# Editing a nanobody against a LexA family protein

The nanobody covers a patch of a LexA family protein from Kiloniella laminariae that is built mostly of β-strands. Phenylalanines and a tryptophan give this surface an aromatic character, exposed backbone groups offer hydrogen bonds, and a loop contributes a positively charged arginine. All structures and binding outcomes here come from prediction, and none has been measured.

Target sequence: MFSFISDPKKTRPLFASVSAGFPSPAADHMECALDLNDYLIERPAASFFVRVSGHSMTDAGIYDGDILVVDRSIKPAHKQIVLAVIEGDFTVKYLMEENNCWALVPAHKDYEPIKLTHRTDCQIWGTAVGVIRRLLP

Starting nanobody: QVQLQESGGGLVQPGGSLRLSCIASGRTDGIALMGWFRQVPGKERTFVSGIFWEDGDTYYVNSVKGRFTISRDRAKNTVYLQMNSLKPEDTAVYYCAAYDNDDVELYWGQGTQVTVSS

Co-folded model of the target and the binder:
């Protein structure tokens, strides 16, 4: 038996900016209502979460243990971060294109790019649209 | 949390067919994706096929496209893998997997042996 659950909107104030160097009037940072699910998940039926393992994307600000929001409906494009499968193994990388040559490019100097030209064993499952990291244990 | 029970493995000759089944039980309402991985001794598990639960989109590694078909029965919380035109390189332990979006966890079955040998 399915129950139909109305999901109440969970908005919280969002301030436009916070200056570290000057006192600023708090009223100039008038809050907006922000629901994180609405902000991060444009198409819930096409979206899912992936826990990051490893360090190949640390220069993009994606660290071991982070959760990525992946949207399967977004057509992959140059400079996007994608979830891909190569020979049955999952990886998170930049998708990069130059002169019609595609590659999966890590954001870490100790990892090597994977050229996709003439490969038939790579499938892109979706585009990463957000990163979630808990700062308190 | 989620319990997975596979069935349908066995011994088959090259060119033969097998149908794997996997029943999910427990707290299943968060499952976003179900599918199959396989493992050859001495190697890590690798993805074979998956089906997204809500929209039914399917994914296959290239080595099984056109030969394997994944399907689901949402009423029975069951995923199937129809394996046709089997080859010796398909020999592996096949594991059912379920990805739960609520706790961001991947759950595994016990595995079922598939052996393709003349």
């Amino acid at each position: 038996m399915f129950s139909f659950i109305s999901d109440p909107k969970k908005t919280r104030p969002l301030f436009a900016s916070v200056s570290a160097g000057f006192p600023s009037p708090a009223a100039d940072h008038m809050e907006c209502a922000l629901d994180l699910n609405d902000y991060l998940i444009e198409r819930p039926a096409a979206s899912f979460f992936v826990r990051v393992s490893g360090h190949s994307m640390t220069d993009a600000g994606i660290y071991d243990g982070d959760i990525l929001v992946v949207d399967r409906s977004i057509k992959p494009a140059h400079k996007q971060i994608v979830l891909a499968v190569i020979e049955g193994d999952f990886t998170v990388k930049y998708l990069m294109e130059e002169n019609n040559c595609w590659a999966l490019v890590p954001a870490h100097k100790d990892y090597e790019p994977i050229k996709l030209t003439h490969r038939t064993d790579c499938q892109i499952w979706g585009t990463a649209v957000g990163v979630i990291r808990r700062l308190l244990p | 949390q989620v319990q997975l029970q596979e069935s349908g493995g066995g011994l088959v000759q090259p060119g033969g067919s097998l149908r794997l089944s996997c029943i999910a039980s427990g707290r299943t309402d968060g499952i976003a994706l179900m599918g199959w991985f396989r493992q050859v001794p001495g190697k890590e598990r690798t993805f074979v096929s998956g089906i997204f639960w809500e929209d039914g989109d399917t994914y296959y590694v290239n080595s099984v496209k056109g030969r394997f078909t994944i399907s689901r029965d949402r009423a029975k919380n069951t995923v199937y893998l129809q394996m046709n035109s089997l080859k010796p390189e398909d020999t592996a332990v096949y594991y059912c997997a379920a990805y739960d979006n609520d706790d961001v966890e991947l759950y595994w079955g016990q595995g079922t042996q598939v052996t393709v040998s003349s």

Residues are numbered sequentially along each chain, without an antibody scheme. At the start, the binder's CDR2 meets target Phe48, Arg72 and Trp125, its CDR3 lies along target Phe48 to Arg51, and its framework covers target Gly88 and Phe90. Each mutant is made from, and compared with, the working design, meaning the best so far.

Mutant 1. D55S+Y59A comes out far behind in the prediction. In the working design, binder Asp55 forms a salt bridge with target Arg72, and binder Tyr59 rests against target Trp125. The mutant cannot be placed reliably on the target. Losing the charge, the ring or both could be responsible, and a paired edit cannot separate them.

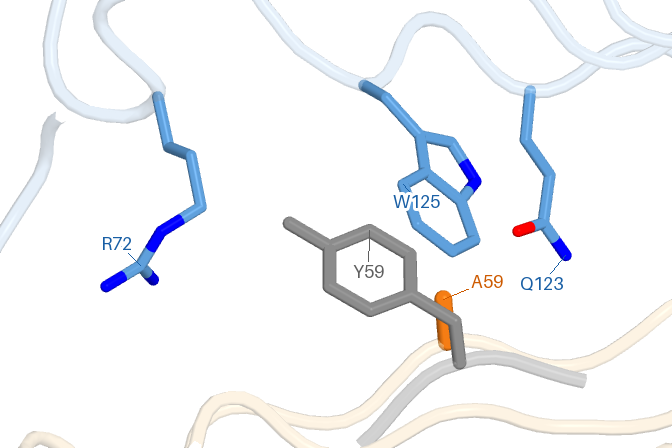
Y59A near target Arg72, Gln123 and Trp125, with the old side chain in gray, the new one in orange and target residues in blue. Dashes in these pictures mark polar contacts in a single prediction; the text follows the consensus of the predictions, so the two can differ.

Mutant 2. V104A brings a large predicted loss. Val104, in the binder's CDR3, nestles against target Phe49, Val50 and Arg51, and with alanine no convincing complex emerges. Valine's branched, nonpolar side chain probably fills space along this strand that a lone methyl group cannot.

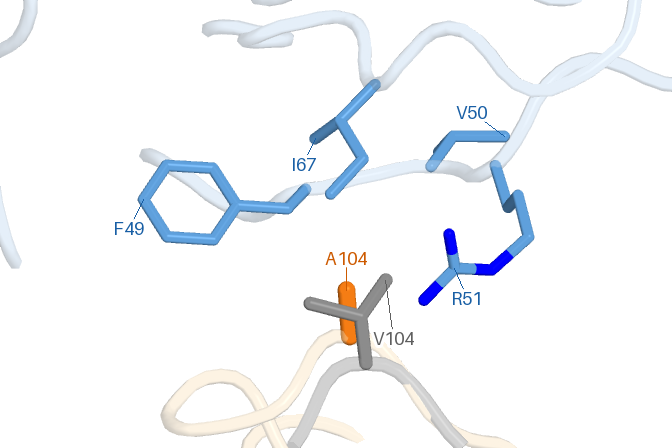
V104A beside target Phe49, Val50, Arg51 and Ile67.

Mutant 3. With F52Q, predicted affinity falls sharply. Phe52, in the binder's CDR2, touches target Phe48, Arg72 and Trp125, whereas the glutamine mutant has no dependable binding position. Aromatic rings and arginine's flat charged group are natural partners for another ring, so a flexible, polar amide is probably a poor substitute.

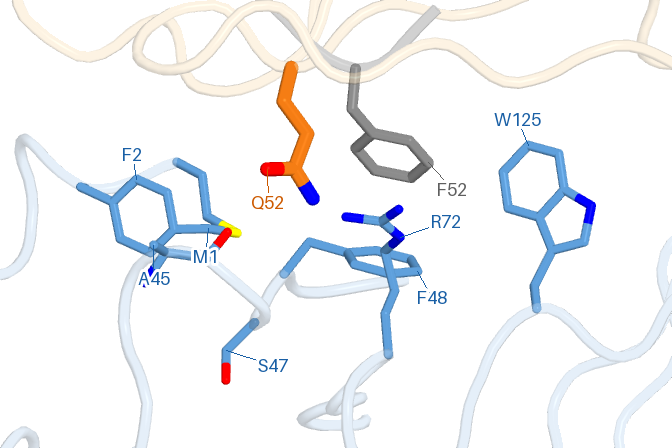
F52Q with nearby target residues, including Phe48, Arg72 and Trp125.

Mutant 4. L33A is predicted to be tolerated, with about the same binding. Leu33, in the binder's CDR1, leans on target Trp125, while alanine makes no lasting contact. The leucine's contact therefore seems to contribute little. Since the edit offers no gain, the working design keeps Leu33.

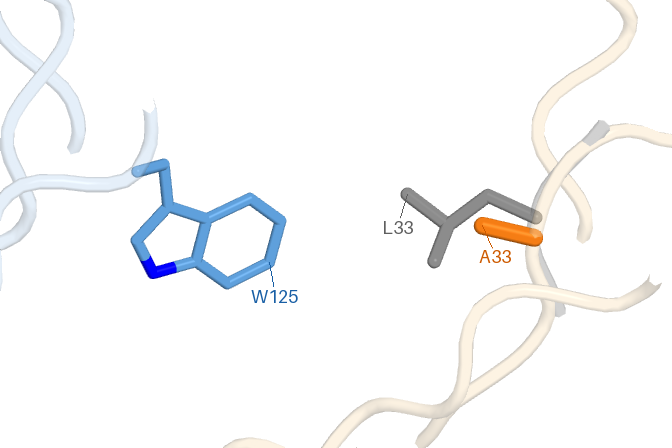
L33A next to target Trp125.

Mutant 5. L33Y+Y59P is predicted to be severely damaging. Both original binder residues contact target Trp125, and the mutant's placement is uncertain. Tyrosine may crowd position 33, while proline removes a ring and may distort the CDR2 backbone, but neither effect is isolated here.

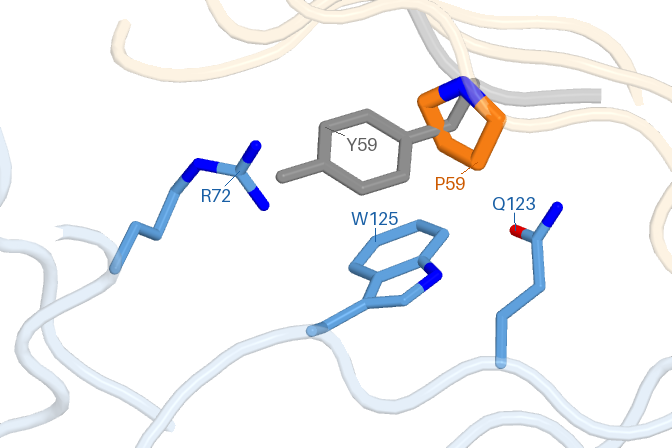
Y59P with target Arg72, Gln123 and Trp125.

Mutant 6. Y59I is predicted to weaken binding greatly. Isoleucine replaces the binder ring that lies against target Trp125, and no reliable complex results. This single edit shows that the position matters in its own right, and suggests that hydrophobic bulk alone cannot stand in for tyrosine.

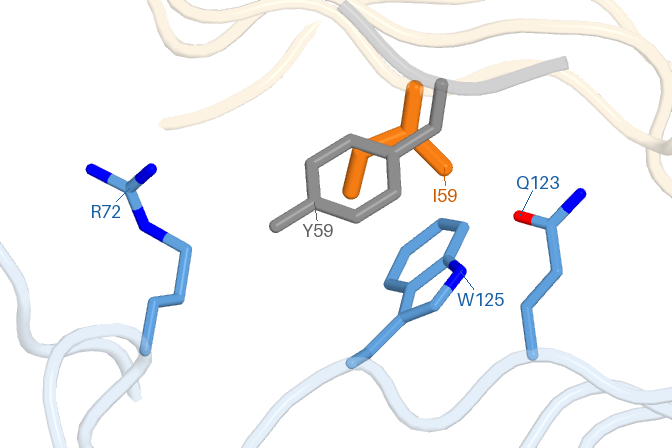
Y59I near target Arg72, Gln123 and Trp125.

Mutant 7. N101S+E105L gives a large predicted loss. Binder Asn101 sits against target Phe48 and Phe49 and hydrogen-bonds to the Phe49 backbone, while binder Glu105 only grazes target Arg51. The mutant's own contacts cannot be established. Serine may be too short to do the asparagine's job, though removing glutamate's charge could also matter.

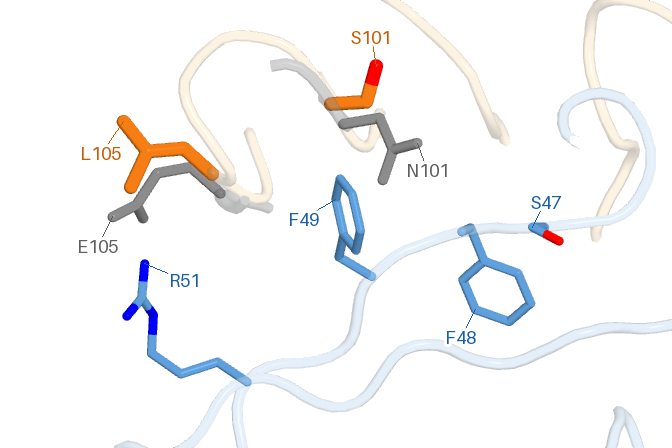
N101S+E105L overlaid on the working design's pose, with target Ser47, Phe48, Phe49 and Arg51.

Mutant 8. Y99F comes out about level in the prediction. At this CDR3 position the binder's ring still meets target Phe49, but the hydrogen bond to that residue's backbone disappears with the hydroxyl. Elsewhere, binder Phe47 picks up target Val85, and binder Val104 reaches target Ile67. The bond may be dispensable, or these new contacts may offset it.

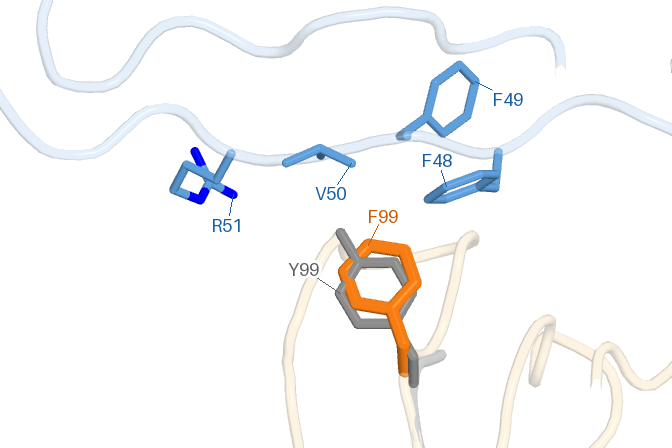
Y99F beside target Phe48, Phe49, Val50 and Arg51.

Mutant 9. Y99V leaves predicted affinity essentially unchanged. Valine loses the hydrogen bond and only brushes target Phe49. Binder Asn101 gains a hydrogen bond to the backbone of target Ser47, and binder Val104 trades target Arg51 for Ile67. CDR3 appears able to adjust to a smaller residue here. The working design is still the starting nanobody.

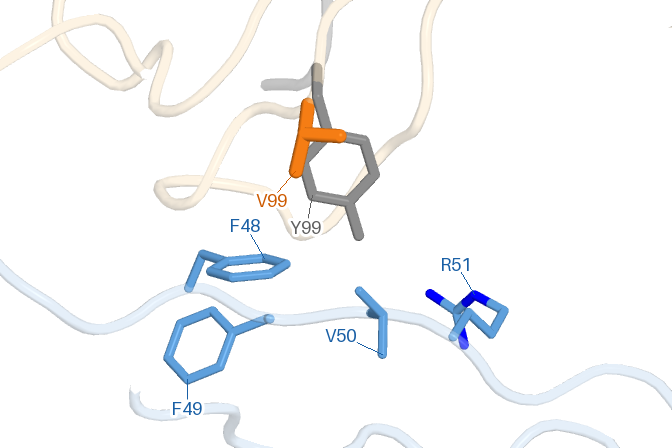
Y99V along the target strand from Phe48 to Arg51.

Mutant 10. For Y59F, predicted affinity falls steeply. The edit removes only the hydroxyl from the binder ring facing target Trp125, yet the complex can no longer be modelled with confidence. The hydroxyl evidently matters, although the contacts do not explain why. The same substitution is tolerated at binder position 99, so how conservative an edit is depends on its setting.

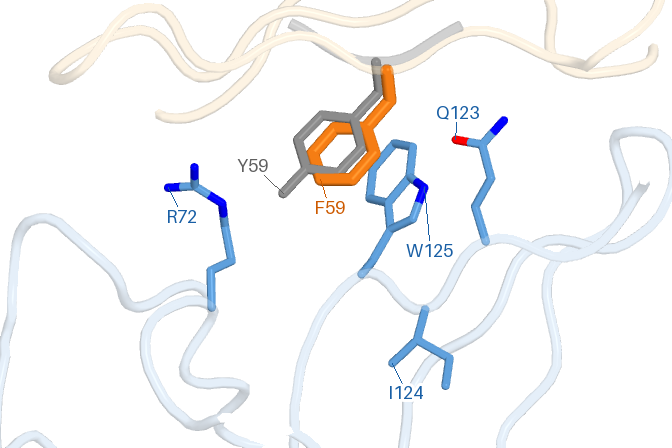
Y59F with target Arg72, Gln123, Ile124 and Trp125.

Mutant 11. D57E+Y59I finishes far behind in the prediction. Binder Asp57 forms a salt bridge with target Arg72, and glutamate keeps that charge on a longer arm, but the mutant has no trustworthy bound arrangement. Y59I alone already brings a large predicted loss, so taking tyrosine away from target Trp125 could account for this one. The effect of D57E remains unknown.

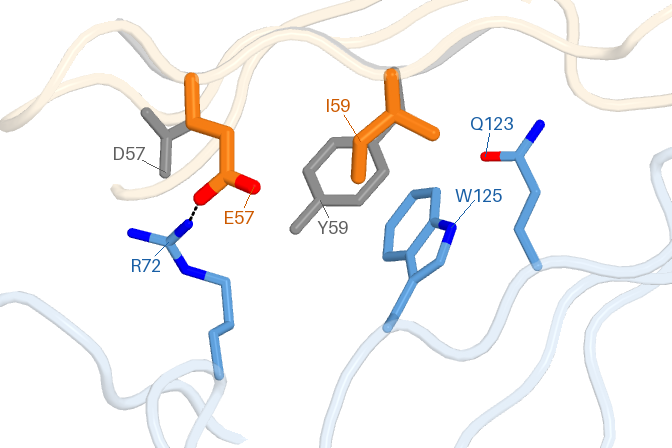
D57E+Y59I near target Arg72, Gln123 and Trp125.

Mutant 12. F52W+L106F comes out ahead in the prediction and becomes the working design. Binder Trp52 keeps the contacts with target Phe48, Arg72 and Trp125, while CDR3 position 106 has no consistent target contact before or after. Binder Phe47 gains target Val85, binder Asn62 loses its hydrogen bond to the backbone of target Thr120, and binder Tyr99 stops packing against target Phe49. Tryptophan's broader ring plausibly covers its partners better, but an indirect contribution from L106F cannot be excluded.

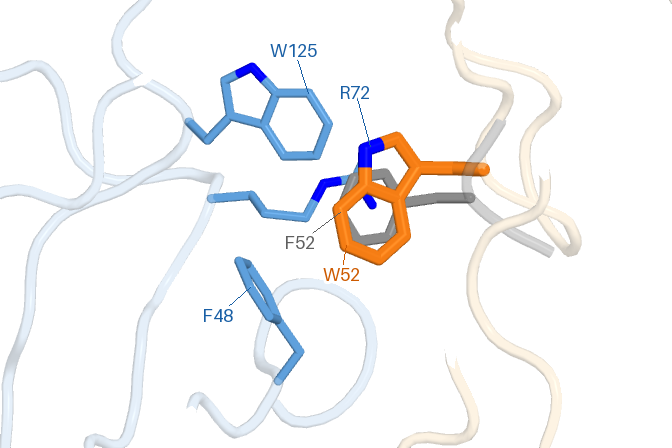
F52W among target Phe48, Arg72 and Trp125.

Mutant 13. D57V yields a predicted gain and is carried forward. The binder gives up a salt bridge to target Arg72, which valine scarcely reaches, and no new contact explains the result. One possibility is that binder Asp55 already satisfies the arginine, making another acid close by more costly than useful.

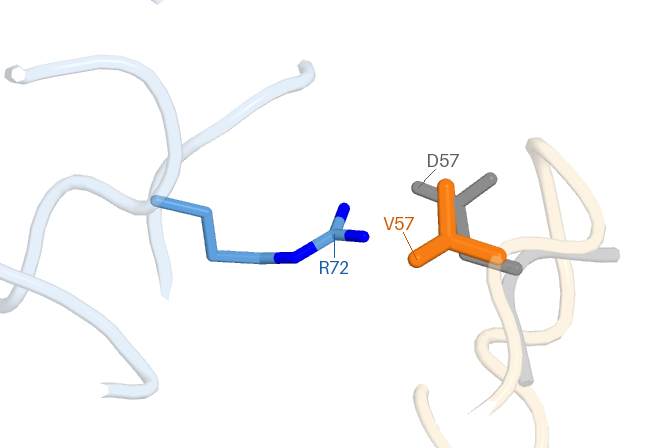
D57V beside target Arg72.

Mutant 14. A32I is predicted to be advantageous and joins the working design. Ala32, in the binder's CDR1, has no stable contact with the target, whereas isoleucine reaches target Phe48. The longer nonpolar side chain probably helps by burying more of that aromatic ring.

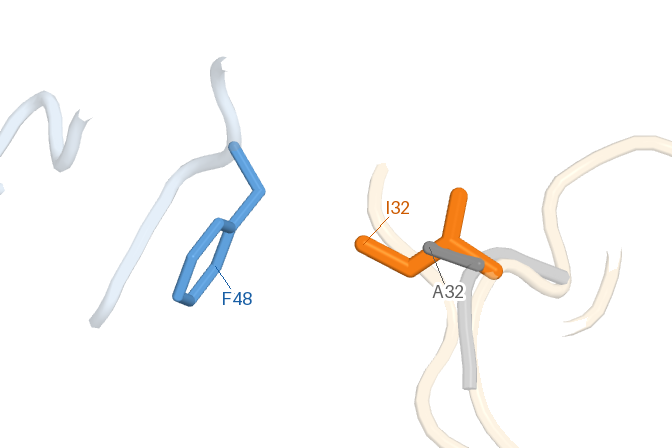
A32I next to target Phe48.

Mutant 15. L33F+D55F is predicted to weaken binding drastically and is not kept. It puts rings in place of binder Leu33, against target Trp125, and binder Asp55, the remaining salt-bridge partner of target Arg72. No clear binding mode emerges. Crowding at the tryptophan or leaving the arginine unpaired could each be the cause.

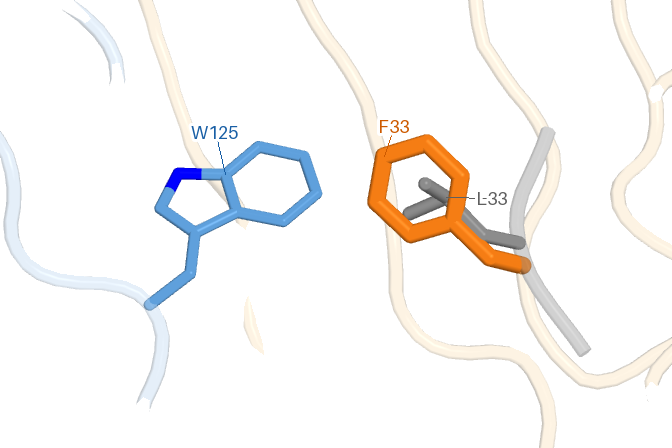
L33F beside target Trp125.

The best design overall is mutant 14, which carries A32I+F52W+D57V+L106F. It comes out far ahead of the starting nanobody in the prediction, although its interface is modelled with only moderate confidence.

Final nanobody: QVQLQESGGGLVQPGGSLRLSCIASGRTDGIILMGWFRQVPGKERTFVSGIWWEDGVTYYVNSVKGRFTISRDRAKNTVYLQMNSLKPEDTAVYYCAAYDNDDVEFYWGQGTQVTVSS

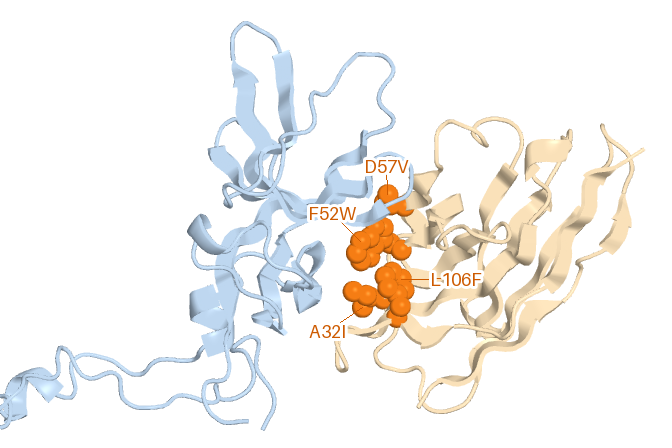
The whole final complex, with the target in pale blue, the binder in pale orange and the side chains changed by A32I+F52W+D57V+L106F as orange spheres.

Against this target, the predictions favor a binder that covers the aromatic strand surface with well-fitted rings and nonpolar side chains. Binder position 52 wants an aromatic residue against target Phe48, Arg72 and Trp125, with tryptophan doing best, though tested only alongside L106F. Position 59 wants tyrosine at target Trp125, position 104 valine along target Phe49 to Arg51, and position 32 isoleucine at target Phe48.

Among polar contacts, the predictions support keeping binder Asp55 paired with target Arg72 and binder Asn101 bonded to the backbone of target Phe49, though that evidence comes only from paired edits. Binder position 57 does better with valine than aspartate, position 99 accepts phenylalanine or valine, and position 33 accepts alanine. Framework contacts around target Gly88 and Phe90 persist in the final design but are untested. The edits to avoid are replacing binder Tyr59, even with phenylalanine, shrinking Val104, and trading the ring at position 52 for a polar side chain. Rings at position 33 also deserve caution, since both paired mutants carrying one show large predicted losses.